The target is the cyclin-dependent kinases regulatory subunit.

Target sequence: MTHELAARIEYSEKYVDDTHEYRHVLLPKEMQRSLPDRLLAETEWRQLGVQQSRGWVHYAIHKPEPHILLFRRPLGTDPTTGRVNSSMEREAKEKYAQEMGQVRQ

Starting binder sequence: QKKKKKEKEEKKEQRKLKRKARFAAIFADAVEDRARGSKNSKALKKQFKKAKKLLKSIRKTNDVEEMIKLLKQFKREIRVILRLIRASQ

All structures and binding effects described here are computed predictions, and none has been measured.

Trial 1 makes F23D+A30I in helix 1 of the starting binder, the first parent. F23 lies against target E10, S12, H24 and L26, and A30 against target H62 and L70. With F23D+A30I on the binder, predicted binding is up. D23 keeps the contact with target S12 and a backbone hydrogen bond to target H24, while I30 adds contact with that histidine. Isoleucine may cover the patch around target L70 more fully, although neither mutation can be credited alone. The variant becomes the parent.

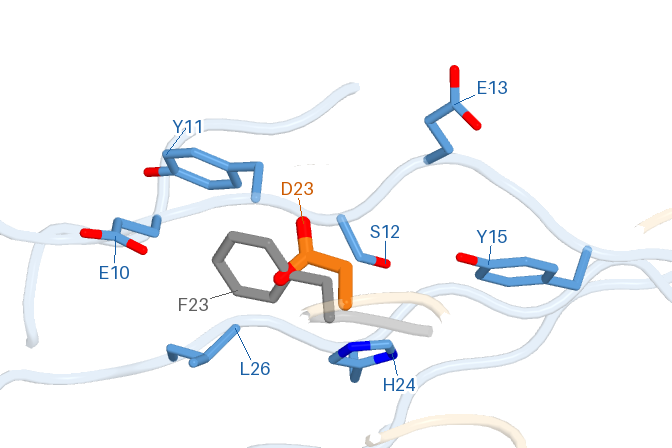
F23D near target E10, S12, H24 and L26, with the old side chain gray, the new one orange and target residues blue. Here and below, any dashes link polar atoms that lie close in one sampled model; only those that persist from model to model count as bonds in the text.

Trial 2 makes R19K+I26T in helix 1, where R19 has no stable partner and I26 touches target H24. Predicted affinity is improved over the parent. K19 grazes target E10 and Y11, T26 stays on target H24, and binder R22 loses its salt bridge to target E10. A small polar side chain may suit the histidine better than isoleucine does. Both mutations are carried forward.

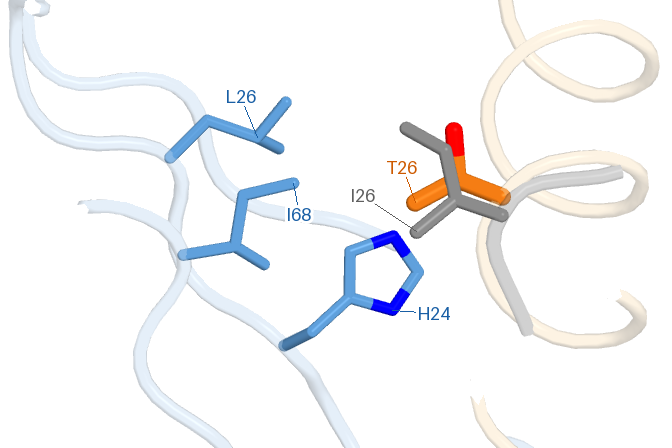
I26T beside target H24, L26 and I68.

Trial 3 makes A24M+I30E in helix 1. A24 forms a backbone hydrogen bond to target Y15, and I30 rests on target H24, H62 and L70. After these mutations, the computed affinity is far lower. The variant cannot be placed reliably on the target. Putting a charge against nonpolar target L70 is a plausible cause, though M24 may contribute.

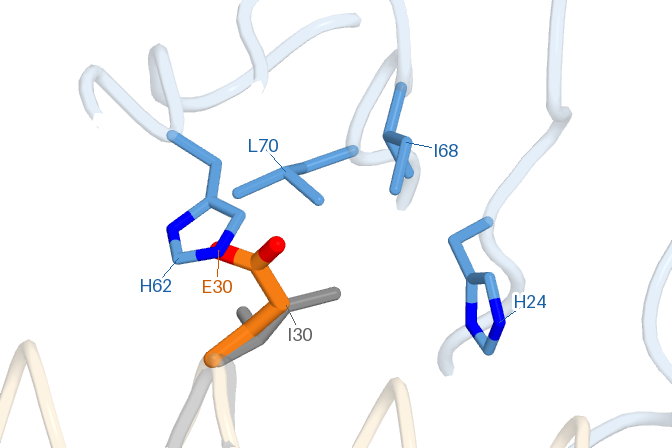
I30E, overlaid on the parent's pose, with target H24, H62, I68 and L70.

Trial 4 makes F27Y+V80A. F27, in helix 1, meets target Y15 and Y22, while V80, in helix 3, only brushes target M100. Modelled binding holds, and the parent is kept. Y27 retains target Y15 but not Y22, and A80 remains marginal. The preserved aromatic ring probably does much of the work of phenylalanine.

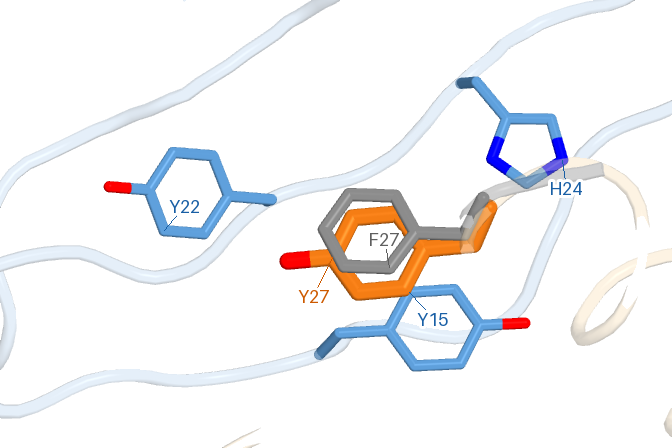
F27Y among target Y15, Y22 and H24.

Trial 5 makes A24W+K75Y. A24 has its backbone bond to target Y15, and K75, in helix 3, forms a salt bridge with target E13. The variant is predicted to perform far worse than the parent. W24 lies against target E13 and Y15, but Y75 finds no lasting partner, and binder F27, I30 and R79 lose target Y22, H24 and V16, respectively. The bulky indole may wedge the surfaces apart, compounding the loss of the charge pair.

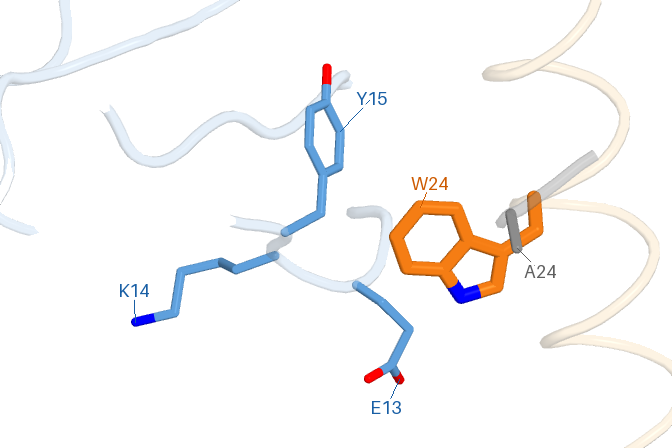
A24W beside target E13, K14 and Y15.

Trial 6 makes D33H, changing a helix 1 residue that touches target H62. With this mutation, the binder is expected to bind about equally well, and the parent stays. H33 reaches target P64 as well as H62. The added contact brings no clear gain, suggesting a peripheral position.

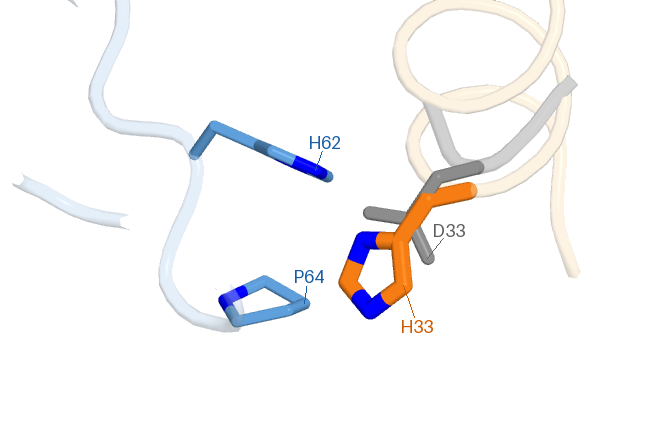
D33H next to target H62 and P64.

Trial 7 makes T26V, where the threonine sits against target H24. With T26V on the binder, predicted binding is down relative to the parent. V26 still touches target H24, but binder A24 loses its backbone bond to target Y15. Valine is nearly the same shape as threonine, with a methyl in place of the hydroxyl, so polarity appears useful here.

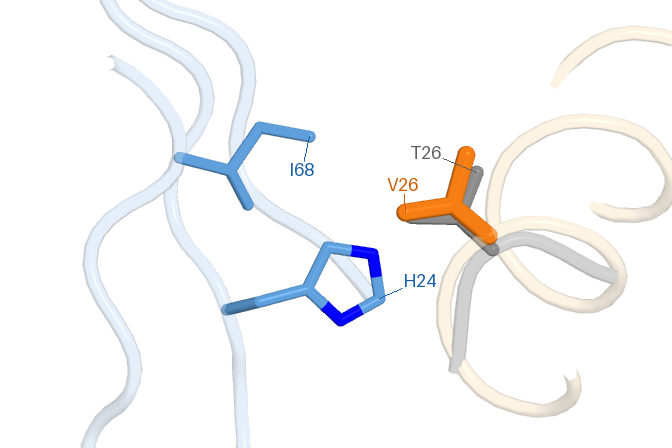
T26V with target H24 and I68.

Trial 8 makes F27W+L82V. F27 contacts target Y15 and Y22, and L82, in helix 3, contacts target D17 and Y22. Predicted affinity is retained from the parent, which stays in place. W27 keeps both tyrosines, whereas V82 keeps only target D17. The larger ring might offset the shorter aliphatic side chain, or both changes may simply be mild.

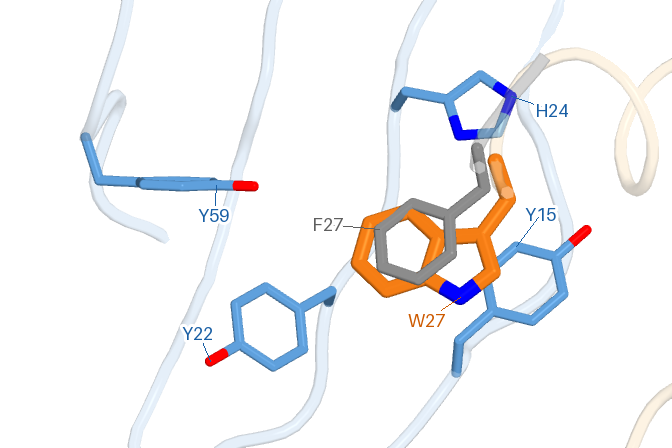
F27W among target Y15, Y22, H24 and Y59.

Trial 9 makes K19R+F27W. K19 skims target E10 and Y11, and F27 lies on target Y15 and Y22. After these mutations, the modelled affinity is about the same, and neither is adopted. R19 has no stable partner, binder R22 regains its salt bridge to target E10, and W27 again meets both tyrosines. Since arginine returns without evident cost, the gain in trial 2 probably owes more to T26.

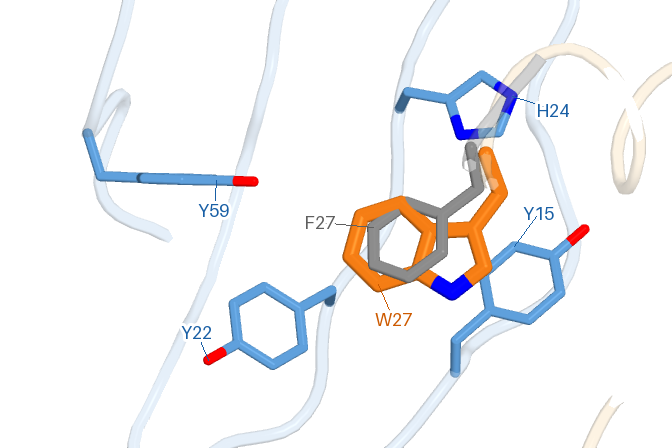
F27W with target Y15, Y22, H24 and Y59.

Trial 10 makes D23E. D23 touches target S12 and sits near the like charge of target E10. Predicted binding worsens sharply. E23 remains near target E10 but leaves S12, while binder A24 loses its bond to target Y15 and binder I30 loses target H24. Because the charge is unchanged, the extra methylene seems to disturb the seating of helix 1.

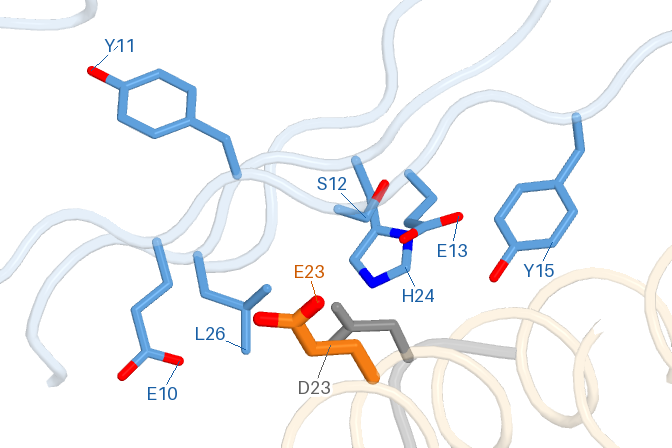
D23E near target E10, S12, Y15 and H24.

Trial 11 makes D23L+F27P, replacing the aspartate on target S12 and the ring on target Y15 and Y22. The variant is computed to perform far worse than the parent, and no reliable bound arrangement emerges. Proline removes the aromatic ring and probably distorts helix 1, but its effect cannot be separated from that of L23.

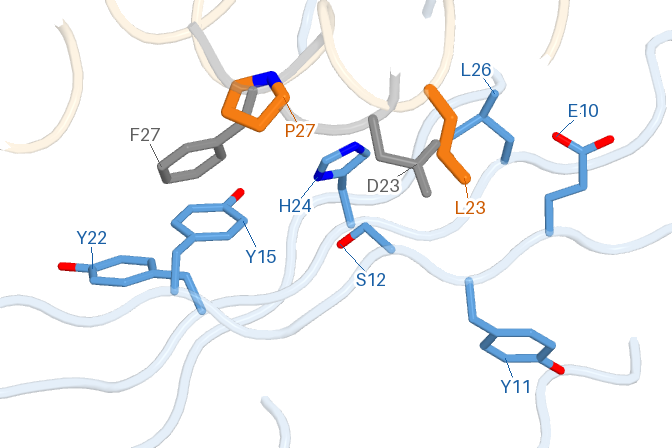
D23L+F27P with target E10, S12, Y15, Y22 and H24.

Trial 12 makes L82M, where leucine lies against target D17 and Y22. If this mutation is made, the binder is expected to bind about as well as the parent, which is kept. M82 touches the same residues, so a flexible nonpolar side chain of similar size appears to be an adequate substitute.

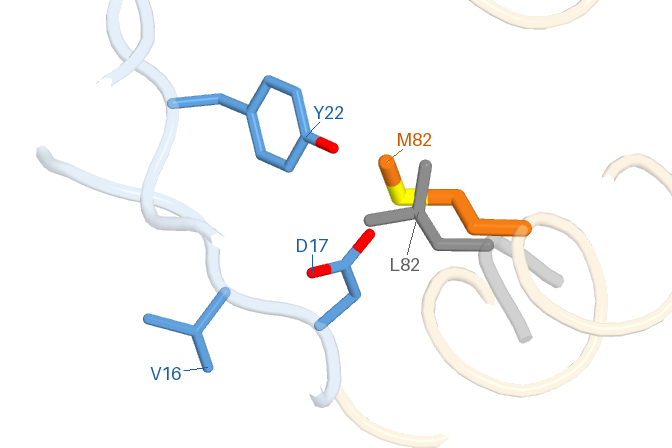
L82M beside target V16, D17 and Y22.

Trial 13 makes A24K+R79Q. A24 has the backbone bond to target Y15, while R79, in helix 3, spans target V16, Y96, E99 and M100 and forms a salt bridge with that glutamate. With this pair on the binder, predicted binding is flat, and the parent stays. K24 touches target Y15 and pairs with target E13, Q79 hydrogen-bonds to the backbone of target V16, and binder D23 gains hydrogen bonds to target Y15 and H24. These gains may balance the lost arginine contacts. Evidently position 24 can accept a long side chain in some settings.

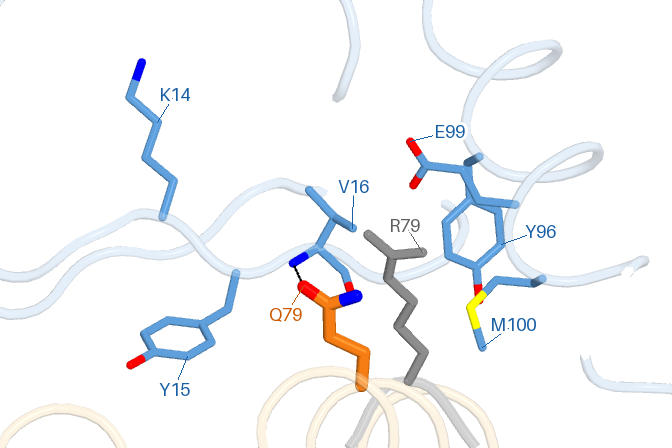
R79Q among target V16, Y96, E99 and M100.

Trial 14 makes K19R+I30F. K19 is in marginal contact with target E10 and Y11, and I30 covers target H24, H62 and L70. After these mutations, the predicted affinity is far lower. F30 leaves target H24 and extends to target Y59 and A60, while binder A24 and D33 lose their links to target Y15 and H62, respectively. Since R19 is tolerated in trial 9, the likelier cause is a ring too large for this site.

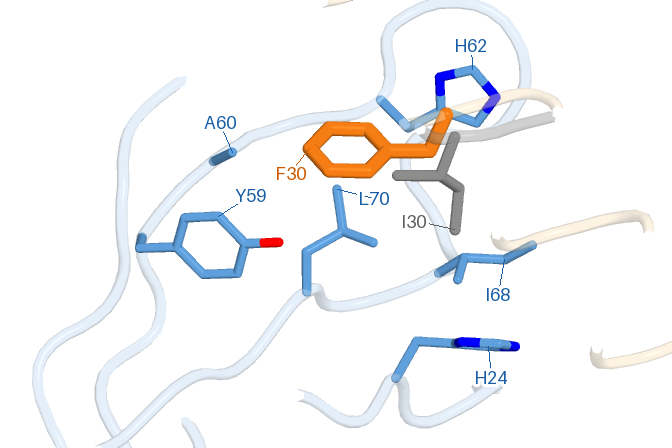
I30F with target H24, Y59, A60, H62 and L70.

Trial 15 makes D33S+R86Y. D33 touches target H62, and R86, in helix 3, forms salt bridges with target D17 and D18 and a hydrogen bond with target T19. Modelled binding worsens. S33 hardly reaches target H62, and Y86 merely rests on target T19. Losing the positive charge beside this acidic loop is a likely cost, although S33 may share responsibility.

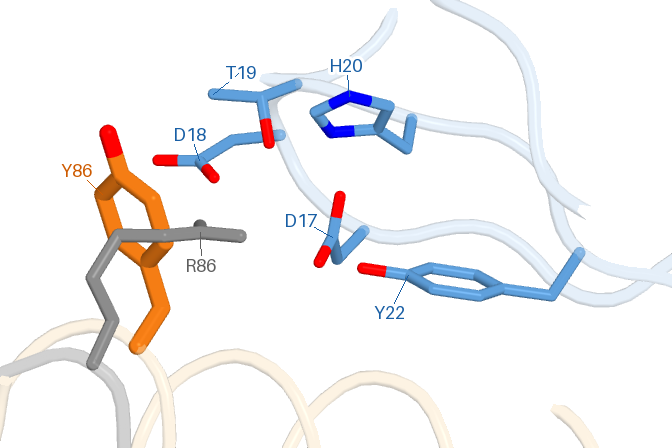
R86Y beside target D17, D18 and T19.

Trial 16 makes K75A+L82F. K75 pairs with target E13, and L82 contacts target D17 and Y22. The variant is predicted to perform worse than the parent. A75 makes no lasting contact, F82 trades target Y22 for V16, and binder R86 loses target T19. The missing salt bridge, a poorly fitting ring or both could account for the decline.

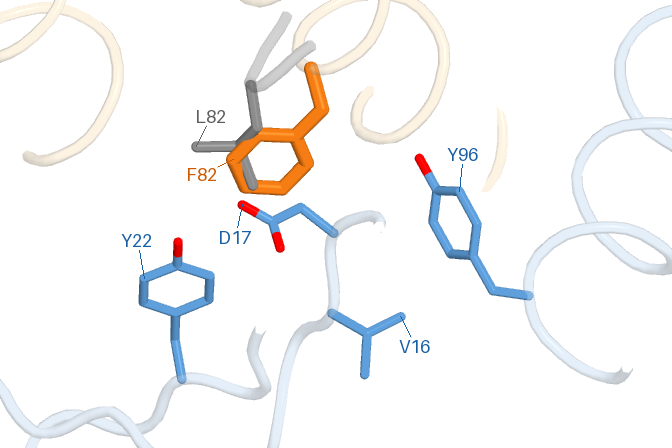
L82F near target V16, D17, Y22 and Y96.

Trial 17 makes A24R+F27M, at the alanine bonded to target Y15 and the ring against target Y15 and Y22. With these mutations, the binder is expected to bind far worse. R24 forms a salt bridge with target E13 as binder K75 loses its own, M27 retains only target Y15, and binder R79 leaves target V16 and Y96. The new charge pair may only replace an existing one, while methionine may cover the tyrosines less well than a ring.

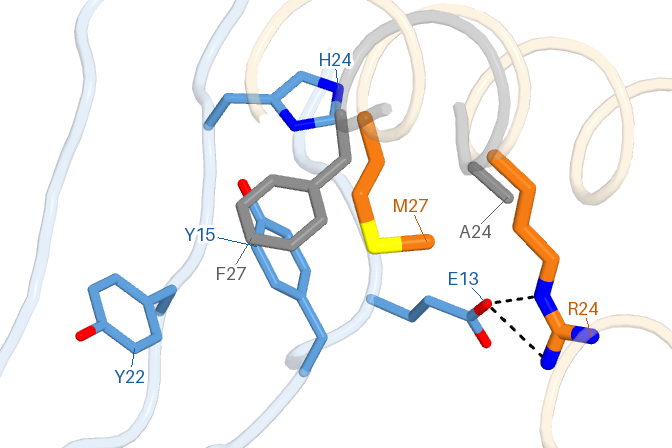
A24R+F27M with target E13, Y15, Y22 and H24.

Trial 18 makes R79S. R79 lies across target V16, Y96 and M100 and forms a salt bridge with target E99. With R79S, predicted binding is better than in the parent. S79 hydrogen-bonds to target Y96 and the backbone of target V16, and still touches target M100. Binder F74, R76 and R83 gain contacts with target Y15, M100 and D18, respectively. The small polar residue probably lets helix 3 settle closer, outweighing the lost salt bridge. The variant becomes the parent.

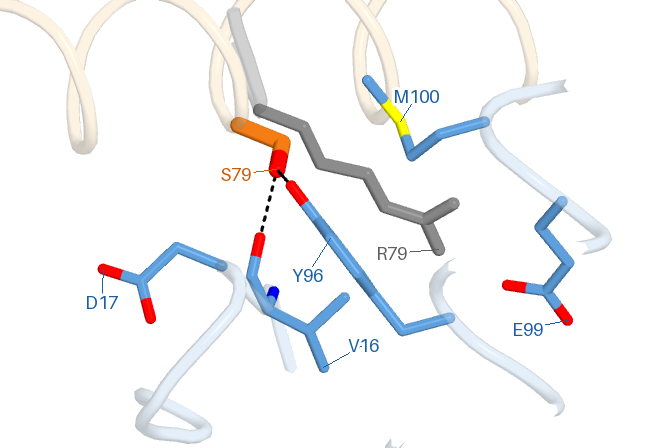
R79S among target V16, Y96, E99 and M100.

Trial 19 makes L82A in this new parent, where leucine touches target D17 and Y22. With L82A on the binder, predicted binding is down. A82 keeps only target D17, binder F74 loses target Y15, and binder D23 loses its backbone bond to target H24. Valine also gives up target Y22 in trial 8 without a net penalty, so that contact alone may not explain the result. Alanine may leave too little nonpolar bulk to support the helix.

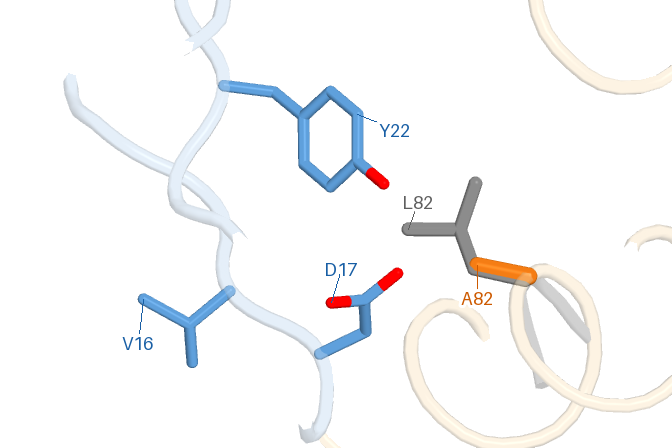
L82A beside target V16, D17 and Y22.

The best design is that of trial 18. It carries R19->K+F23->D+I26->T+A30->I+R79->S and is predicted to bind far better than the starting binder, with a confidently modelled interface.

Final binder sequence: QKKKKKEKEEKKEQRKLKKKARDAATFADIVEDRARGSKNSKALKKQFKKAKKLLKSIRKTNDVEEMIKLLKQFKREISVILRLIRASQ

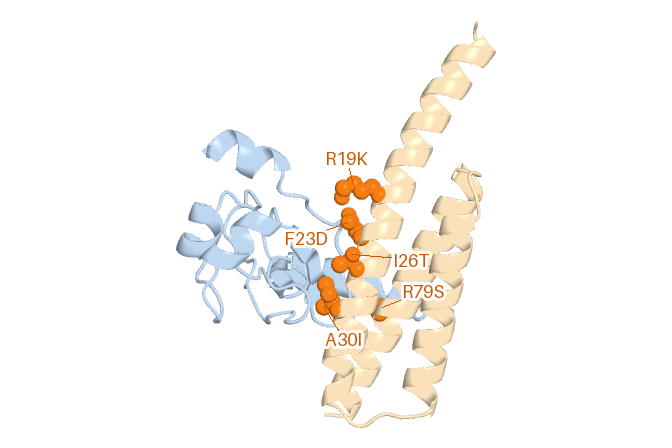
The final complex, with the target pale blue, the binder pale orange and side chains that differ from the start as orange spheres.

The predictions favor a binder whose helix 1 fits closely against the target's strands and neighboring loops. Binder position 30 suits a medium-sized aliphatic residue, isoleucine, against target H24, H62 and L70. Position 27 suits an aromatic ring beside target Y15, with phenylalanine, tyrosine and tryptophan all tolerated. Short polar residues are favored nearby, namely aspartate at 23 by target S12 and threonine at 26 on target H24. Alanine is the safest choice at 24, although lysine is accommodated alongside binder Q79.

On helix 3, the predictions favor serine at 79 for hydrogen bonds to target V16 and Y96, and leucine or methionine at 82 against target D17 and Y22. They also favor keeping binder K75 opposite target E13 and binder R86 opposite target D17 and D18. The single changes to avoid are glutamate at 23, valine at 26 and alanine at 82. Paired mutations further argue against a negative charge or a ring at 30, a nonaromatic residue at 27, tryptophan, methionine or arginine at 24, and removal of the positive charges at 75 and 86.